The target is a histidine kinase from Archaea, possibly just one domain of it.

Target sequence: MLSSVFFNILKNAVRHNDKEDIEIDIAVTEDMGTVTVQIADNGPGIPDSQKEAVFGKGEQGLKSPGTGMGLYLVATLVTSYGGEVWIEDNDPEGAVFLVELPKAR

Starting minibinder: MSEEEILEKYIDSEDNEKIKKIKRKIFKKLKKGEIPEVVIKGDDDNFVETIFGSLEFLMLYVMLKNPKKKKIPRMKFRYKKKQ

Predicted structure:
């Protein structure tokens, strides 16, 4: 369910953000059979050493109070659709979640 | 049915009036080639839902309009926490 992918990313971006003004920047692009969604936040960001680990089962990634399965579910679903999800740094601070999906057939 | 008519129908089908108004604002800005900015105050419960509904609309817009990479459609959301 694509709705579960983006909803869990958005919950993560909002729940872990301690800024007085939370900012979310969304971009969507289409290229040669794929759609890429970028969700950028202005929160504390994710250290490089943890960018892969936050998608892991059972560790809750960033030690968030959620179920501990949200970003794992994201990675599992995106992979099942033949896509990819990863994290880049935002400027000057925060994280960018990128989801690349093949266009439906 | 034209691309614009399809997008208008999608907006009109939204049951949440707050989100419907936001989708219309986003569409109007996108048609002008501008970046929509949405400010939400004092309502944590709907902030994530509002962004999600707006993202769904943006994905549909991209699929129908096929924007060039140099004109990447984007949206900005700002949420002001109450003290």
């Amino acid at each position: 369910m694509l709705s579960s992918v983006f909803f869990n990313i958005l919950k993560n971006a909002v729940r872990h953000n301690d800024k007085e003004d939370i900012e979310i920047d969304i971009a969507v692009t289409e290229d040669m059979g794929t759609v890429t969604v970028q969700i950028a936040d202005n929160g504390p960001g994710i250290p490089d050493s943890q960018k892969e680990a936050v998608f892991g089962k059972g560790e809750q990634g960033l030690k968030s109070p959620g179920t501990g399965m949200g970003l794992y579910l994201v990675a599992t679903l995106v992979t099942s659709y033949g896509g990819e999800v990863w994290i880049e740094d935002n400027d000057p601070e925060g994280a960018v979640f990128l989801v690349e999906l093949p266009k439906a057939r | 049915m034209s691309e614009e008519e399809i997008l208008e129908k999608y907006i009109d089908s939204e049951d949440n009036e707050k989100i419907k108004k936001i989708k219309r604002k986003i569409f109007k800005k996108l048609k002008k080639g501008e970046i929509p900015e949405v400010v939400i105050k004092g309502d944590d419960d709907n902030f994530v839902e509002t962004i999600f509904g707006s993202l769904e609309f943006l994905m549909l817009y991209v699929m129908l309009k096929n924007p060039k990479k140099k004109k990447i459609p984007r949206m900005k959301f700002r949420y002001k926490k109450k003290q």

All structures and binding effects described here were computed, not measured.

## Round 1: positions 59 and 73

The M59->L + P73->I variant was predicted to bind about as tightly as the starting design, which remained the working design. In the binder's third helix, leucine kept methionine's contacts with the target's F6 and V28 but lost V37. In its second strand, I73 kept proline's backbone hydrogen bond to target V28, a bond that needs no particular side chain.

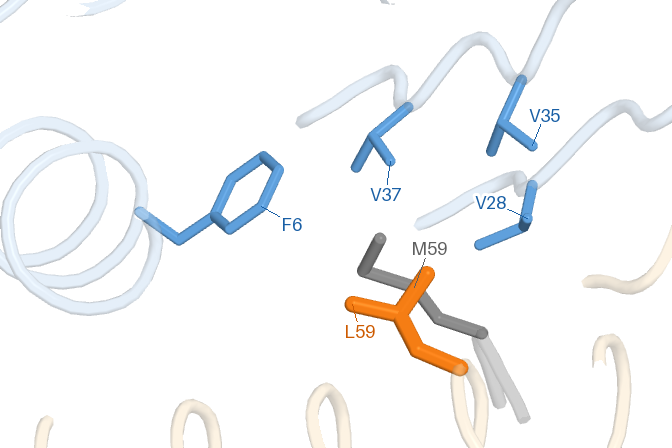
M59->L beside target F6, V28, V35 and V37, with the old side chain gray, the new one orange and target residues blue. Each close-up shows one of several predicted models, with close polar atoms joined by dashes; the text follows the consensus of the predictions, so the two can differ.

## Round 2: positions 77 and 81

Once F77->P + K81->M was introduced, the predicted interaction weakened sharply, and the complex could not be modelled reliably. The binder's F77 had paired its backbone with target I24, while K81, in the following loop, had hydrogen-bonded to the backbone of target N17 and E20. Proline lacks the amide hydrogen used in strand pairing, and methionine lacks lysine's amino group, so either could have hurt.

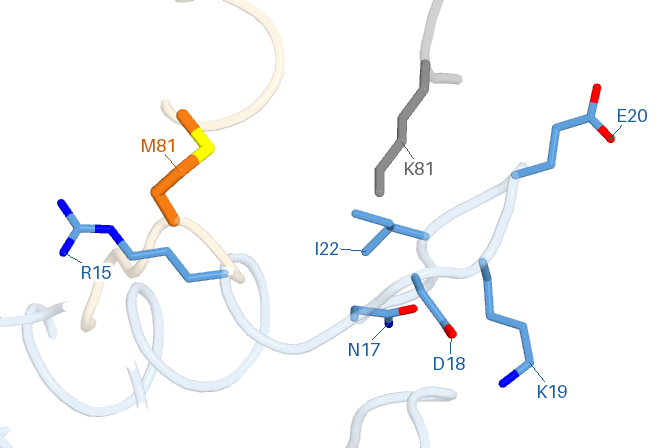
K81->M near target N17, E20 and I22, with the variant laid onto the earlier design's pose.

## Round 3: positions 51 and 62

For I51->L + V62->H, the prediction was impaired binding. Both sit in the binder's third helix. L51 still lay against target L10 and I24, and H62 kept V28 while adding a hydrogen bond to E30. Binder M59, however, lost target V28, so the new polar contact may have come at the expense of hydrophobic fit.

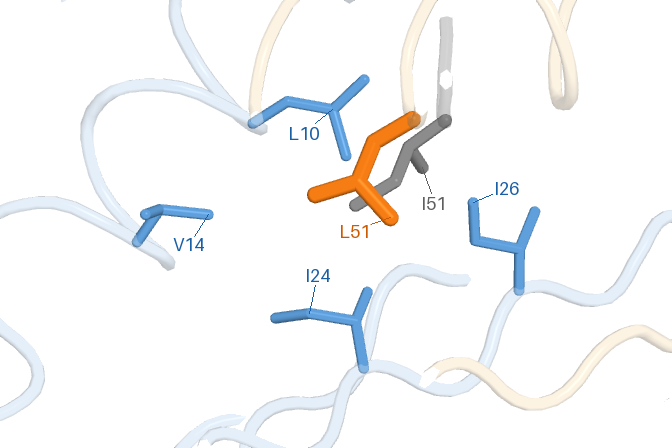
I51->L among target L10, V14, I24 and I26.

## Round 4: positions 58, 73 and 78

Predicted binding after L58->M + P73->M + R78->I was worse than the working design's. Both methionines preserved the earlier contacts with target V28. On the binder's strand, though, R78 had formed a salt bridge with target E23, and isoleucine only grazed that acidic stretch, which may explain part of the loss.

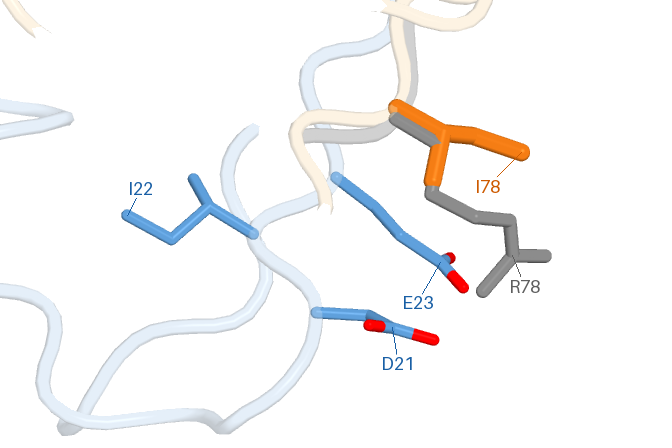
R78->I opposite target D21, I22 and E23.

## Round 5: positions 55 and 59

The L55->F + M59->F variant was expected to bind less tightly than the working design. Binder F55 added target V28 to leucine's contacts with F6, I26 and V37, while F59 gave up F6 and V28 and lay against V35 and V37. Two rigid rings a helical turn apart may have crowded this hydrophobic patch.

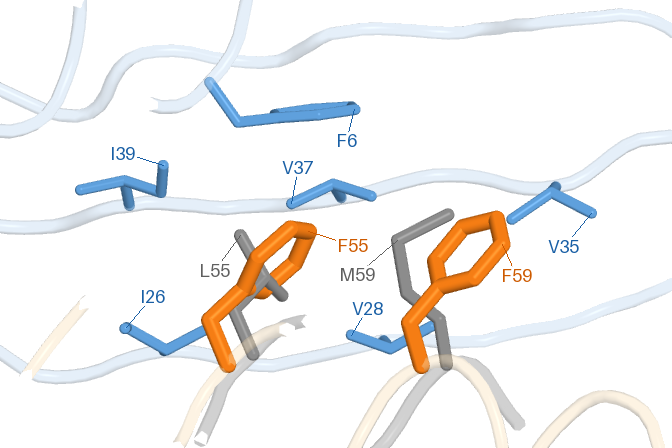
L55->F + M59->F against target F6, I26, V28, V35 and V37.

## Round 6: positions 73 and 74

With P73->M + R74->F in place, the modelled interaction weakened. The mutated strand positions kept their respective partners, target V28 and A27. Farther along, binder K76 lost target D25, and R78 lost its salt bridge to E23. Removing a positive charge near these acidic residues may have contributed.

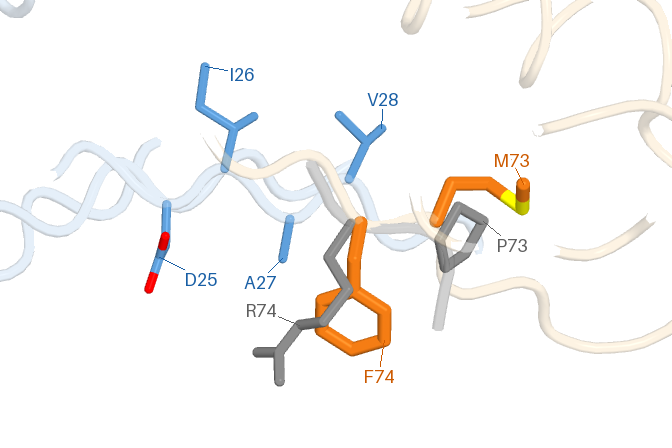
P73->M + R74->F along target D25, I26, A27 and V28.

## Round 7: positions 46 and 81

The prediction for N46->K + K81->R was improved binding, and this became the working design. Binder position 46 made no lasting contact before or after. R81 kept lysine's contacts and added a hydrogen bond to the backbone of target V14. Arginine's broad guanidinium group can reach several carbonyls at once, making it the likelier contributor, although it was not tested alone.

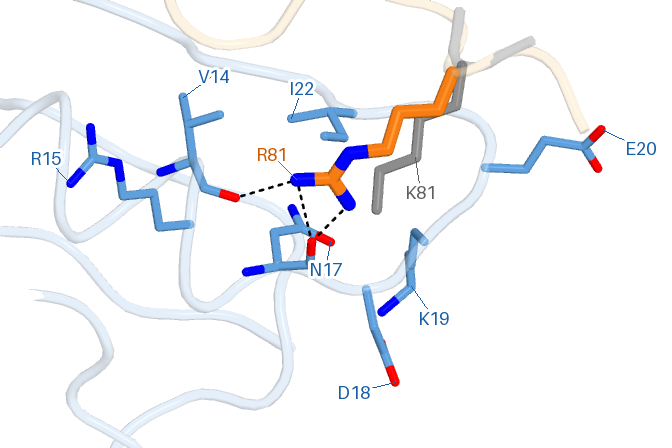
K81->R beside target V14, N17, E20 and I22.

## Round 8: positions 51 and 80

Computed binding after I51->W + K80->H was far worse than the working design's. Tryptophan reached target I39 in addition to L10, I24 and I26, and H80 gained a hydrogen bond to target D21. But binder V48 lost target K11 and V14, and binder F47 traded I22 for L10, suggesting that the bulky indole disturbed the helix's seating.

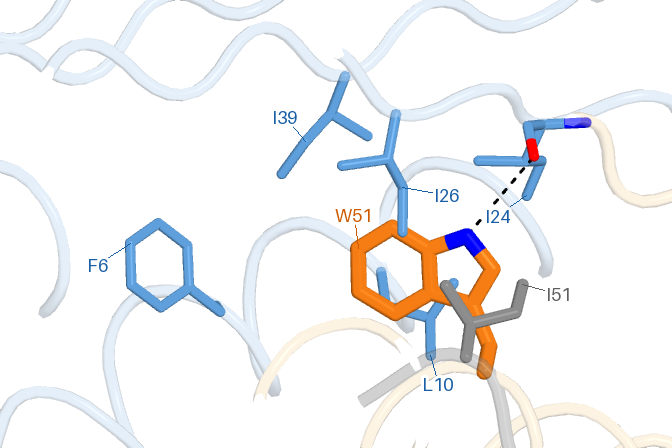
W51 replacing isoleucine among target L10, I24, I26 and I39.

## Round 9: positions 63 and 79

The M63->K + Y79->K variant was predicted to bind more tightly, and both mutations were carried forward. Binder position 63 went from brushing target V35 to brushing E30. K79 kept the backbone bond to target I22 but lost tyrosine's packing there. The contacts hardly explain the gain, though extra positive charge may suit the target's acidic strand.

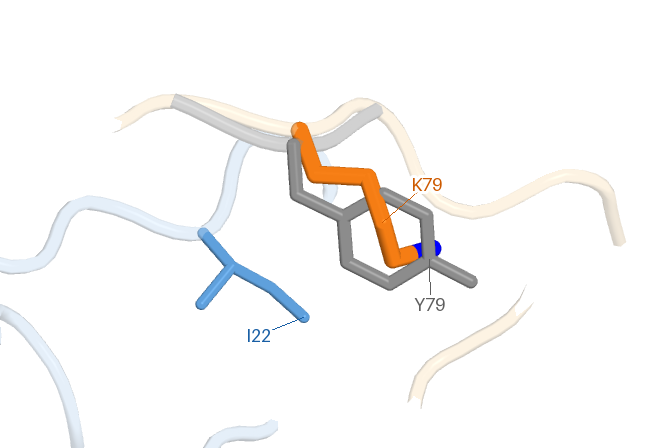
Y79->K next to target I22.

## Round 10: positions 55 and 76

Once L55->Y + K76->E was introduced, predicted binding fell steeply, with no dependable model of the complex. Binder L55 had nestled against target F6, I26 and V37, an awkward place for a larger ring bearing a hydroxyl. K76 had rested against target D25, which glutamate could repel.

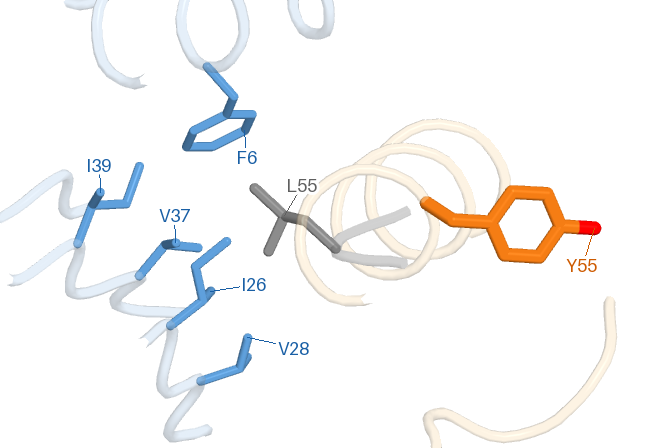
L55->Y with target F6, I26, V28 and V37.

## Round 11: positions 48, 59 and 78

For V48->F + M59->W + R78->Q, the modelling indicated severely impaired binding. Binder F48 lost target K11 and V14. W59 lost V28 but reached L2, V35 and L101, and Q78 touched both D21 and E23. Meanwhile, binder R81 lost its hydrogen bonds to target N17 and E20. The larger helix residues may have shifted the binder enough to loosen that loop.

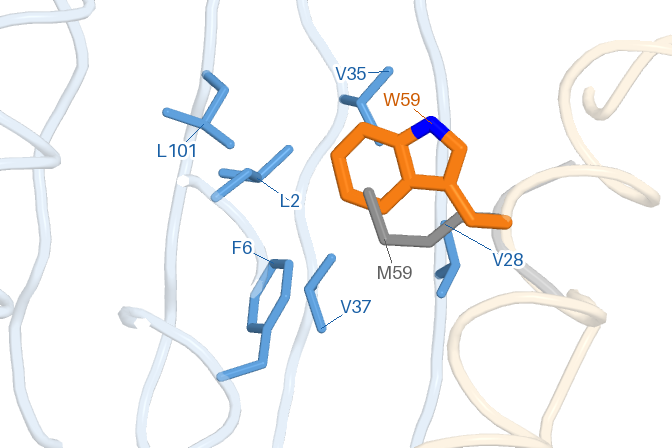
M59->W among target L2, F6, V35, V37 and L101.

## Round 12: positions 52 and 75

Predicted binding after F52->T + M75->W was far below the working design's. The binder's F52 had covered S3, F6, F7 and L10 on the target's helix, whereas threonine reached only S3 and F7. W75 kept methionine's backbone bond and packing with target I26. Its bulk may have fitted poorly, but the contacts do not establish which mutation mattered.

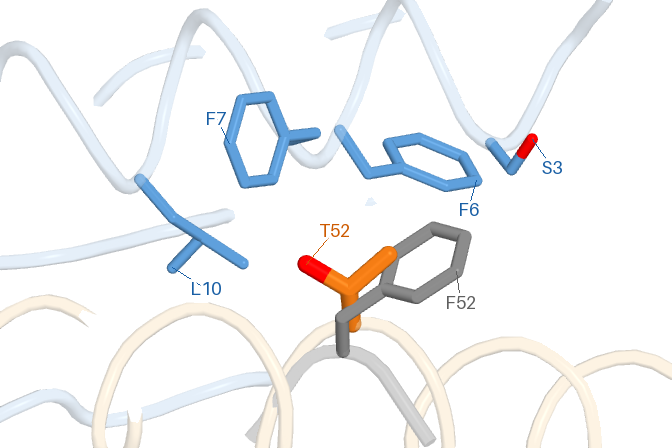
F52->T facing target S3, F6, F7 and L10.

## Round 13: positions 56 and 79

The E56->P + K79->E variant was expected to bind far less tightly, and its placement on the target was uncertain. Binder E56 had only skimmed target S3, but proline there could distort the helix. K79 had paired its backbone with target I22, and reversing its charge near E20, D21 and E23 could cause repulsion.

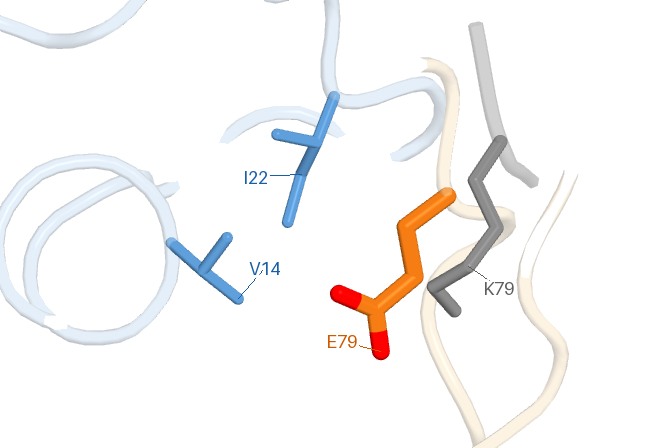
K79->E near target V14 and I22.

## Round 14: positions 77 and 81

With F77->Y + R81->K in place, the computed interaction weakened greatly. Binder Y77 kept the backbone bond to target I24 and touched I26. K81 merely rested against target E20, losing arginine's hydrogen bonds to V14, N17 and E20. Binder F52 and L55 also lost target L10 and V37, respectively. The starting lysine had managed hydrogen bonds, so the tyrosine may share responsibility.

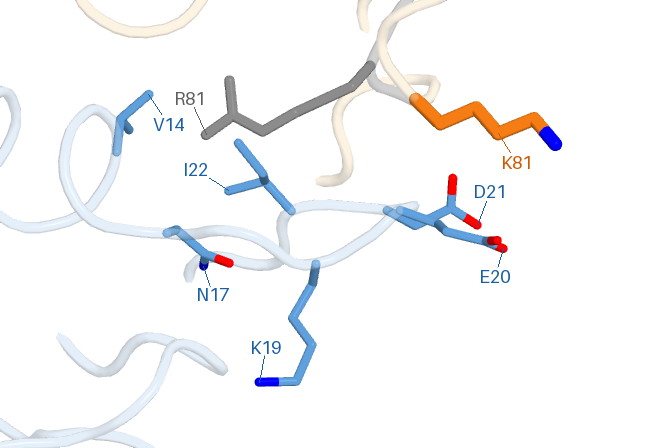
R81->K beside target V14, N17, E20 and I22.

## Round 15: positions 52 and 69

The prediction for F52->R + K69->T was essentially unaltered binding, and the working design stayed. Binder R52 kept target S3 and F7 but lost F6 and L10, while T69, in a loop, lost lysine's faint contact with target D31. Threonine at 52 had shed the same contacts, so that loss alone probably did not explain round 12.

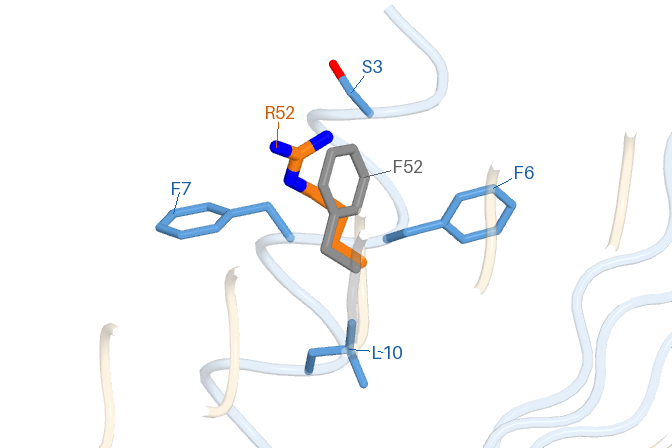
F52->R facing target S3, F6, F7 and L10.

## Round 16: positions 53, 73 and 80

Modelled binding after G53->A + P73->L + K80->N was better, and all three mutations joined the working design. Binder position 53 still made no persistent contact, but alanine generally stabilizes a helix relative to glycine. L73 kept the backbone bond to target V28, and N80 turned lysine's glancing contact with target D21 into a hydrogen bond. Binder K71 gained a backbone bond to target E30, extending the strand pairing. Any of the three could have helped.

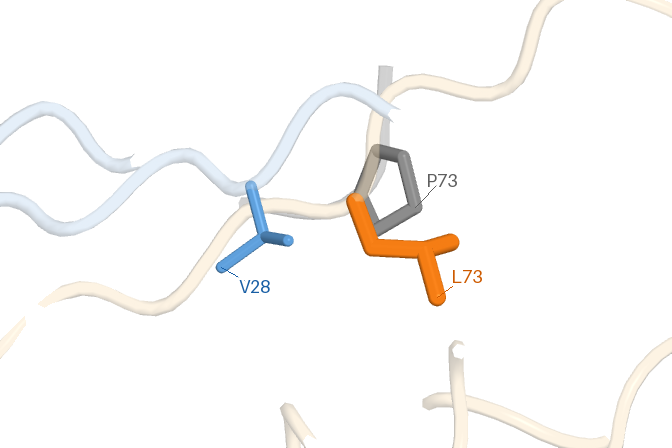
P73->L opposite target V28.

## Round 17: positions 47, 56 and 58

The F47->M + E56->L + L58->N variant was predicted to bind much less tightly than the working design. Binder M47 kept target V14 and I22 but lost I24, L56 lost a marginal contact with S3, and polar N58 scarcely reached V28, where leucine had packed. Thinner hydrophobic coverage toward both ends of the helix plausibly caused the drop.

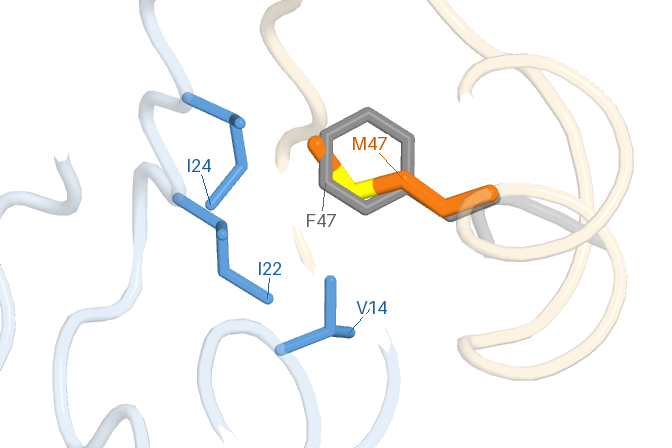
F47->M among target V14, I22 and I24.

## What this target wants

The best design came from round 16 and was predicted to bind far better than the start, with a confidently modelled interface. It carried N46->K + G53->A + M63->K + P73->L + Y79->K + K80->N + K81->R.

Final sequence: MSEEEILEKYIDSEDNEKIKKIKRKIFKKLKKGEIPEVVIKGDDDKFVETIFASLEFLMLYVKLKNPKKKKILRMKFRKNRKQ

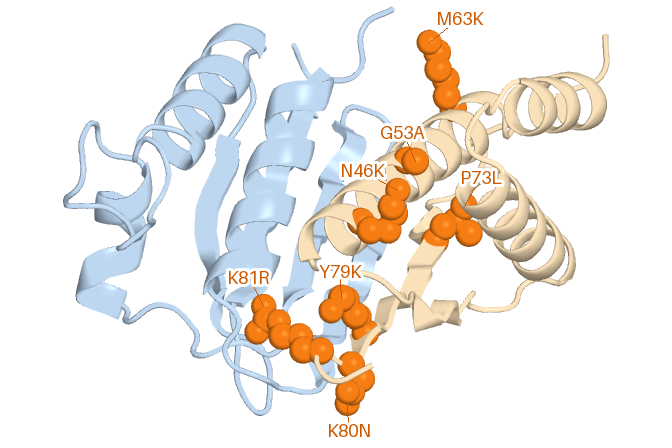
The final complex, with the target pale blue, the binder pale orange and side chains that differ from the start as orange spheres.

The predictions favor a hydrophobic binder helix, with F47, V48, I51, L55, L58, M59 and V62 covering the target's helix and neighboring strands. Position 52 appeared more flexible, accepting arginine as well as phenylalanine. Every variant that added an aromatic ring at 48, 51, 55, 59 or 75 was predicted to bind worse, though none tested that change alone.

They also favor a binder strand whose backbone at 71, 73, 75, 77 and 79 pairs with target E30 through I22. The preferred side chains were M75 and F77 against target I26, positive residues at 74, 76, 78 and 79 along the acidic stretch, asparagine at 80 for target D21, and arginine at 81 for the backbone of target V14, N17 and K19. The predictions argue against extra bulk in the hydrophobic patch, new negative charges on the strand, and proline in the middle of either the strand or the helix.